The target is a type II toxin-antitoxin system VapC family toxin from Cyanophyceae.

Target sequence: MPIWRNFEFFEVPCIRFLTNRSSGVLAKFWTVPRREIVMCDVVKAELFHGAWKSQRREENLRIYRQFCDQYVSLPFDGRAAETFGQVKANLERRGLIIGAYDLQIASIALANDLVLVTHNVKEFSRVDGLRWTDWE

Starting nanobody, numbered sequentially along the chain: QVQLQESGGGSVQAGGSLRLSCVASGSDSPFFLMDWYRQAPGKQRELVAGILINGVPFYGDFVKGRFTISRDNAKNTVYLQMDSLKPEDTAVYYCAARPLDFDDPDYPYWGHGTQVTVSS

A model of the two together, with the target as the first chain:
């Protein structure tokens, strides 16, 4: 008798574009169902910074709003803030440092029990307990 | 190297339809955004339509439901279905593509263009 198991849905947090025109990220990105991708507001801030400094600012703002609106986006909230304190203290005890934006992204992923998709393995591998994968 | 090749242009009577295609070669993966722009003689290039990698389309204001953009990521191809064509739609139509790039969100890749002529 076959036993049916529900497909386990996983939500992949924030897609962080770490290098310019990496084809590997985009090749995998469109094959993953939208509901399995979660963004975070810190990554959105980086996208909007790029739009605000671009030559086609208004067009790029509209494009990025429409793109981001397709995904659930997690804030840096109170639970992420507590996690941030724990992670930062842990890194400091180990003599390690990661960038402030990356620390916030990691804290959101940890607080929500998500897998972070990143090519910035050097920094994110320093964070204890963080699950990450590289789509490159 | 990436190359964009438009096709499907031509001459048509007002009220007619055309379907433009643009194939990207030299890239093994789809682009974050692919667009159609047009330029009539003596005018500035203007956005006709764009479509994101996940299928979300955008249209220039003048389109008003007459054009439909779509893409086939497996074929690295973007399409523009143009219905209810008017003489003012006469222009060279250009395909453009860009990756997702936080540092440079402008378009590095453009096609050579295809002529669309709509006669009364």
């Amino acid at each position: 008798m076959p036993i049916w198991r529900n497909f386990e849905f996983f939500e992949v947090p924030c897609i962080r574009f770490l290098t310019n025109r990496s084809s590997g990220v985009l090749a995998k990105f469109w094959t993953v169902p939208r509901r399995e991708i979660v963004m975070c507001d810190v990554v959105k801030a980086e996208l909007f910074h790029g739009a605000w400094k671009s030559q086609r600012r208004e067009e790029n703002l509209r494009i990025y709003r429409q793109f981001c609106d397709q995904y659930v986006s997690l804030p840096f909230d109170g639970r992420a803030a507590e996690t941030f304190g724990q992670v930062k203290a842990n890194l400091e005890r180990r003599g390690l440092i990661i960038g402030a934006y990356d620390l916030q992204i990691a804290s959101i992923a940890l607080a929500n029990d998500l897998v972070l998709v990143t090519h910035n393995v050097k920094e994110f591998s320093r964070v204890d307990g963080l699950r990450w994968t590289d789509w490159e | 190297q990436v190359q964009l090749q438009e096709s499907g242009g031509g001459s048509v009577q007002a009220g007619g339809s055309l379907r433009l295609s643009c194939v990207a070669s030299g890239s093994d993966s789809p682009f974050f955004l692919m667009d159609w722009y047009r330029q009539a003689p003596g005018k500035q290039r203007e956005l006709v339509a764009g479509i994101l990698i996940n299928g979300v389309p955008f249209y220039g204001d003048f389109v008003k439901g007459r054009f439909t953009i779509s893409r086939d990521n497996a074929k690295n191809t973007v399409y523009l279905q143009m219905d209810s064509l008017k003489p003012e739609d006469t222009a060279v139509y250009y395909c453009a593509a860009r990756p997702l790039d936080f540092d440079d969100p402008d378009y590095p890749y453009w096609g050579h263009g295809t002529q669309v002529t709509v006669s009364s």

All structures and outcomes here are computed predictions, and none has been checked by experiment.

## Leu52Gly

The binder's Leu52, in CDR2, rests against target Phe67. Mutated to glycine, it gives a variant that scores far below the starting design and has no reliable pose. Removing the side chain probably costs a hydrophobic contact and loosens the loop.

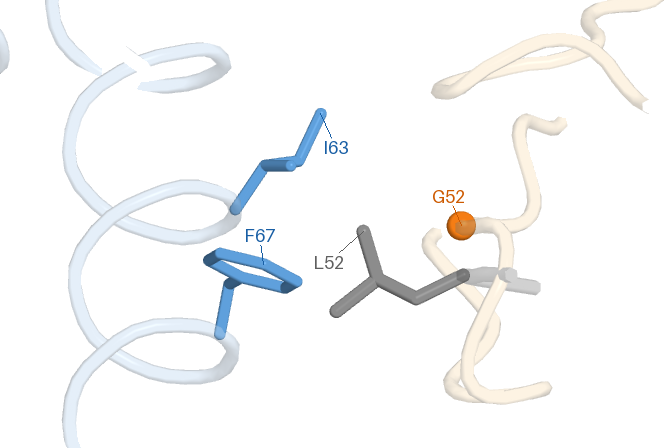
Leu52Gly near target Ile63 and Phe67, with the old side chain in gray, the new residue in orange and target residues in blue. These views use one predicted model apiece and draw its polar contacts as dashes; the discussion ignores those that don't recur across predictions.

## Phe32Tyr

In CDR1, Phe32 meets the target's Tyr64 and Phe67. Tyrosine adds only a hydroxyl, yet the variant ranks far worse and cannot be placed with confidence. This aromatic patch may have little room for a polar tip.

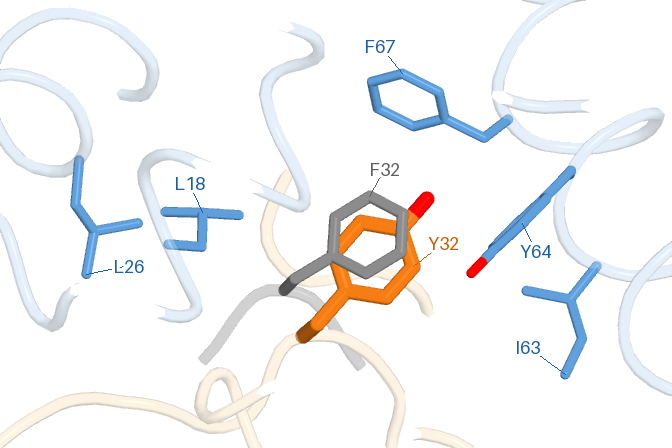
Phe32Tyr with target Leu26, Ile63, Tyr64 and Phe67.

## Ile53Leu and Leu100Gln

This variant changes CDR2's Ile53, nestled against target Leu26, Phe29 and Trp30, and CDR3's Leu100, which grazes target Leu26, Leu47 and Tyr64. The pair is predicted to destabilize the complex greatly, leaving no dependable pose. Either the altered shape at 53 or the added polarity at 100 could be responsible.

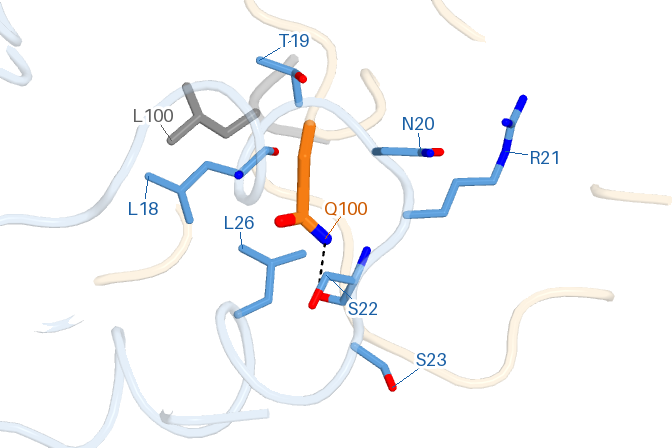
Leu100Gln beside target residues Leu18 through Ser23 and Leu26.

## Phe32Asn

Here a small amide replaces the binder's Phe32 ring next to target Tyr64 and Phe67. The variant scores far below the starting design, and its placement is uncertain. Asparagine likely offers too little nonpolar surface for these neighbors.

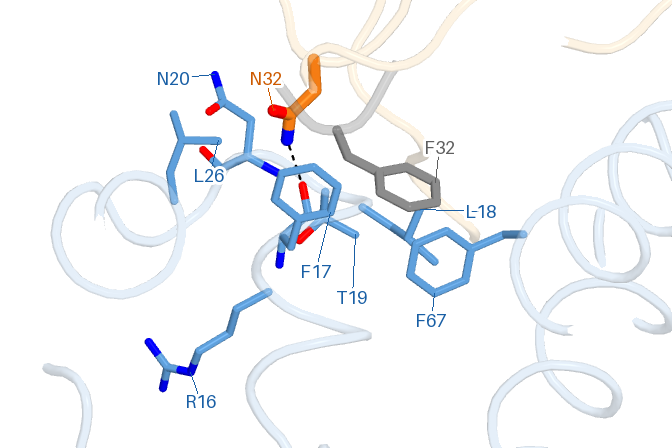
Phe32Asn with target residues including Leu18, Leu26 and Phe67.

## Pro108Ile

Pro108, late in CDR3, has no lasting contact with the target. With isoleucine there, the variant ranks better and becomes the working design.

Ile108 lies against target Arg56, while the binder's Pro30 gains target Leu26 and its Phe32 gains target Ile63. The added packing seems to outweigh the costs: binder Tyr37 and Arg98 lose hydrogen bonds, and Arg98 now sits near the like-charged target Arg56.

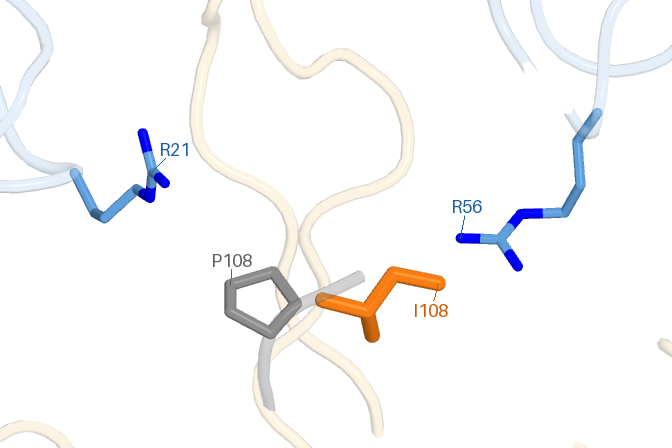
Pro108Ile with target Arg21 and Arg56.

## Phe32Trp and Phe58Asp

Tryptophan replaces Phe32, which now touches target Ile63, Tyr64 and Phe67, and aspartate replaces CDR2's Phe58, which leans on target Arg62 and Gln66. Together they rank far worse than the working design, with no convincing pose. Crowding at 32 and the loss of a ring at 58 are both plausible causes.

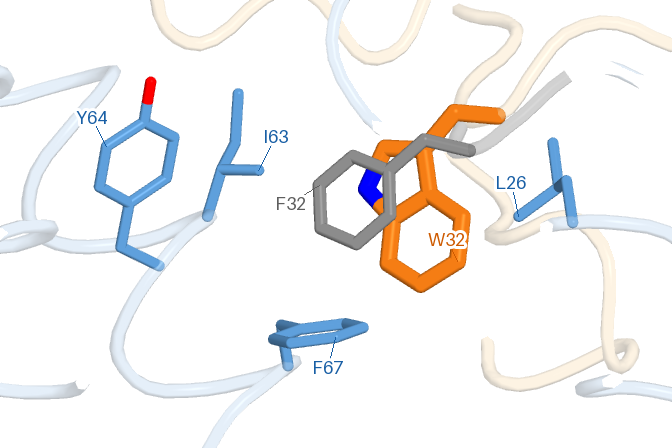
Phe32Trp with target Leu26, Ile63, Tyr64 and Phe67.

## Phe32Tyr alongside Ile108

Tyrosine again replaces Phe32 against target Ile63, Tyr64 and Phe67, this time in the working design carrying Ile108. The variant scores below that design.

The pose shifts, with Tyr32 touching target Trp30 and Phe67 and hydrogen bonding to target Gln70. The binder's Pro30 and Leu52 lose hydrophobic contacts. The hydroxyl apparently finds a partner only by disturbing the surrounding fit.

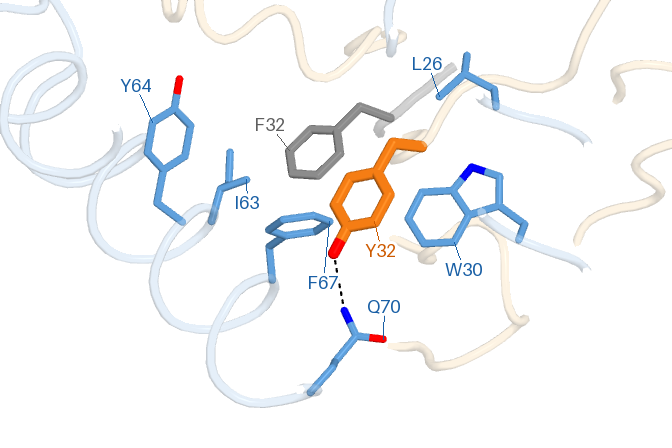
Phe32Tyr with target residues including Trp30, Phe67 and Gln70.

## Asp106Trp

CDR3's Asp106 forms a salt bridge with target Arg56 and hydrogen bonds to target Asn60 and the backbone of target Gln55 and Arg56. Putting tryptophan here is predicted to destabilize the complex severely, and no trustworthy pose emerges. A bulky, uncharged ring presumably cannot replace the carboxylate that holds this network together.

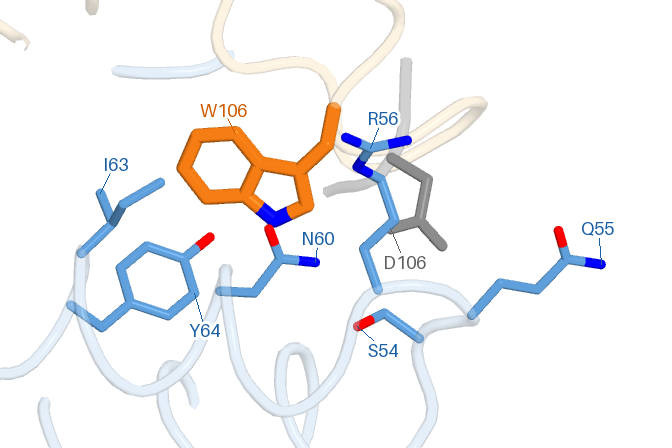
Asp106Trp with target Ser54, Gln55, Arg56 and Asn60.

## Asp28Thr and Ile108Arg

Asp28 in CDR1, which makes no steady contact, becomes threonine, and Ile108, next to target Arg56, becomes arginine. This variant scores above the working design and takes its place, so both mutations carry forward.

Thr28 likewise has no steady partner. Arg108 keeps the contact with target Arg56, despite their like charges, and forms a salt bridge with target Glu59, while binder Tyr37 loses its hydrogen bond to that glutamate. The bridge is a plausible source of the gain, though neither mutation is tested alone.

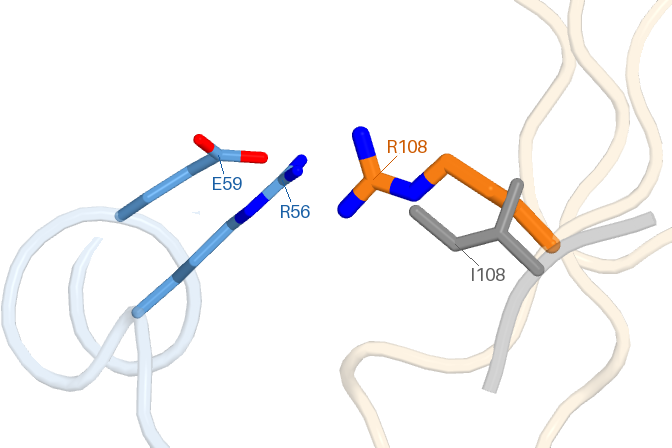
Ile108Arg with target Arg56 and Glu59.

## Phe102Tyr

Phe102 in CDR3 sits among target Phe17, Glu46 and Leu47. The tyrosine variant ranks about level with the working design and is not kept. Of those contacts, Tyr102 retains only Leu47, which suggests that this site is less particular than the one around binder residue 32.

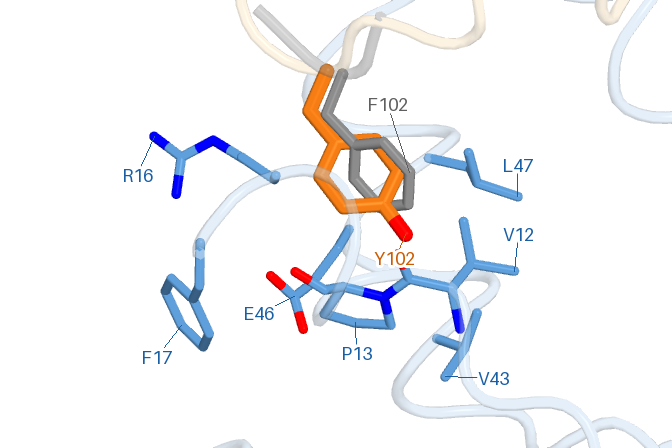
Phe102Tyr with target residues including Phe17, Glu46 and Leu47.

## Asn54Gly and Pro105Arg

Glycine replaces CDR2's Asn54, which touches target Phe67 and makes a backbone hydrogen bond with target Arg34. Arginine replaces CDR3's Pro105, tucked against target Gly50, Ser54 and Asn60. The combination ranks far worse and yields no credible pose. A floppier CDR2, an oversized side chain at 105, or both could explain it.

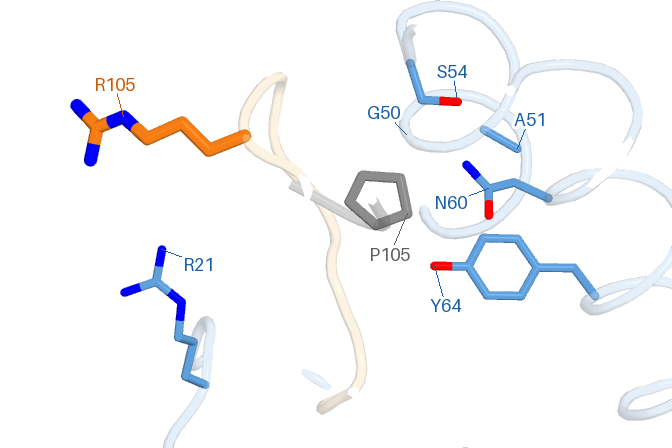
Pro105Arg, with the variant laid onto the earlier design's pose, near target Gly50, Ala51, Ser54 and Asn60.

## Phe32Val

Valine takes the place of Phe32 against target Ile63, Tyr64 and Phe67. The result scores far below the working design, without a well-defined pose. Being hydrophobic appears insufficient here, as valine is probably too short to fill the ring's space.

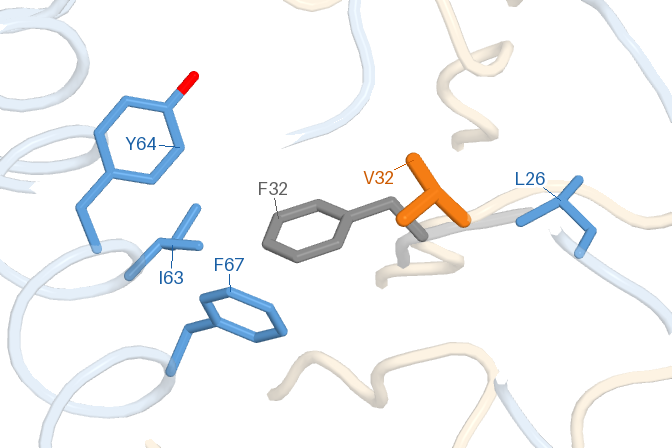
Phe32Val with target Leu26, Ile63, Tyr64 and Phe67.

## Asn54Trp

The binder's Asn54, beside target Arg34 and Phe67, now becomes tryptophan. This mutation is predicted to destabilize the complex substantially.

Trp54 touches target Phe29, Trp30, Arg34, Phe67 and Tyr71, but the backbone hydrogen bond disappears. In CDR1, Ser29 loses its hydrogen bond to target Ser23, and Pro30 loses target Leu26 and Ala27. The large ring seems to win its contacts by prying the neighboring loop away.

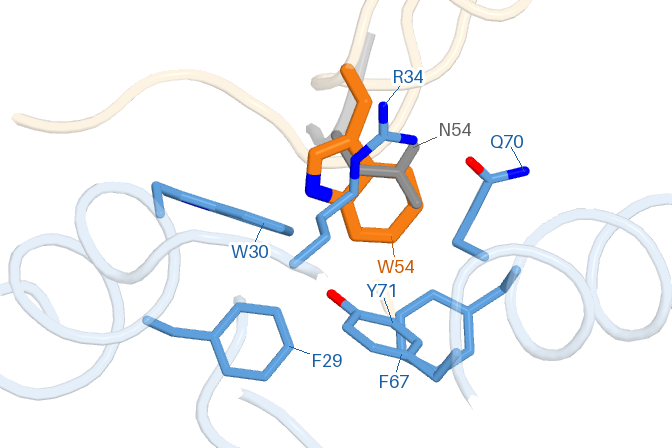
Asn54Trp with target Phe29, Trp30, Arg34, Phe67 and Tyr71.

## Pro105Leu

Leucine is tried in place of Pro105, next to target Gly50, Ser54 and Asn60. The variant ranks worse than the working design.

Leu105 keeps target Gly50 but trades the other partners for target Ala51 and Tyr64. Elsewhere, binder Phe32 slips off target Ile63, and binder Asp103 loses a salt bridge with target Lys53. Proline's compact, rigid ring may seat CDR3 better than a longer side chain can.

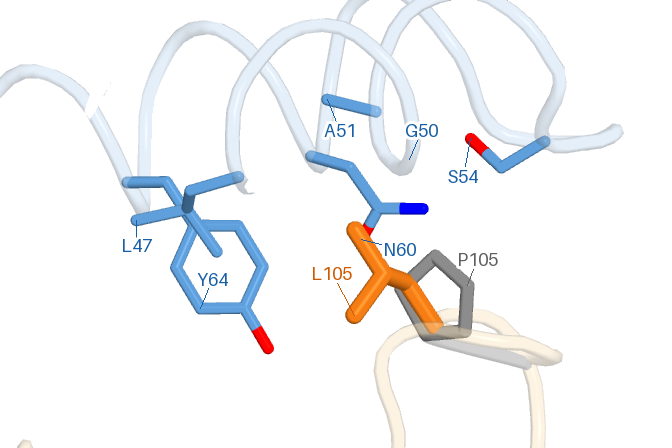
Pro105Leu with target Gly50, Ala51, Ser54, Asn60 and Tyr64.

## Tyr107Lys

CDR3's Tyr107 lies against target Arg21. Changing it to lysine is predicted to stabilize the complex, and the variant becomes the working design.

Lys107 has no persistent target contact. Binder Pro99 also leaves target Arg21, and binder Asp101 and Asp103 lose salt bridges with target Arg21 and Lys53, respectively. The contacts do not explain this improvement.

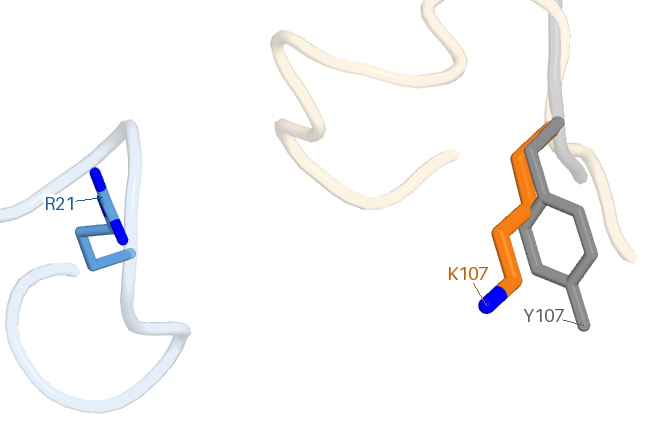
Tyr107Lys with target Arg21.

## The resulting design

The best design overall carries Asp28Thr, Tyr107Lys and Pro108Arg, the last reached by way of isoleucine. It ranks far better than the start, although its predicted interface is only moderately confident.

Final sequence: QVQLQESGGGSVQAGGSLRLSCVASGSTSPFFLMDWYRQAPGKQRELVAGILINGVPFYGDFVKGRFTISRDNAKNTVYLQMDSLKPEDTAVYYCAARPLDFDDPDKRYWGHGTQVTVSS

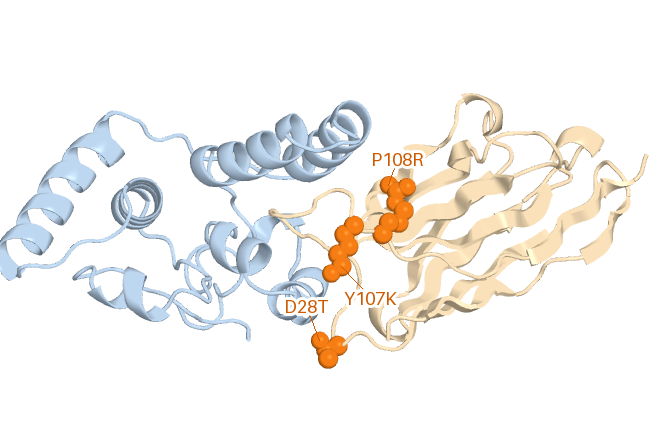
The final complex, with the target in pale blue, the binder in pale orange and side chains that differ from the start as orange spheres.

## What this target wants

The predictions favor a close hydrophobic fit against the target's helices. Binder position 32 wants phenylalanine against target Ile63, Tyr64 and Phe67, since every replacement tried ranks worse. Beside it, binder Leu52 covers target Phe67, while binder Pro30 and Ile53 meet target Leu26 and Trp30, though neither of those two is tested alone.

In CDR3, the predictions favor aspartate at 106 for the polar network around target Arg56 and Asn60, and compact proline at 105. Position 108 appears to benefit from a side chain that reaches the target, such as arginine pairing with target Glu59. Position 102 accepts phenylalanine or tyrosine, and lysine outranks tyrosine at 107 for unclear reasons.

The changes to avoid, by these predictions, are resizing or adding polarity to binder residue 32, stripping the side chain from 52, and adding bulk at 54, 105 or 106.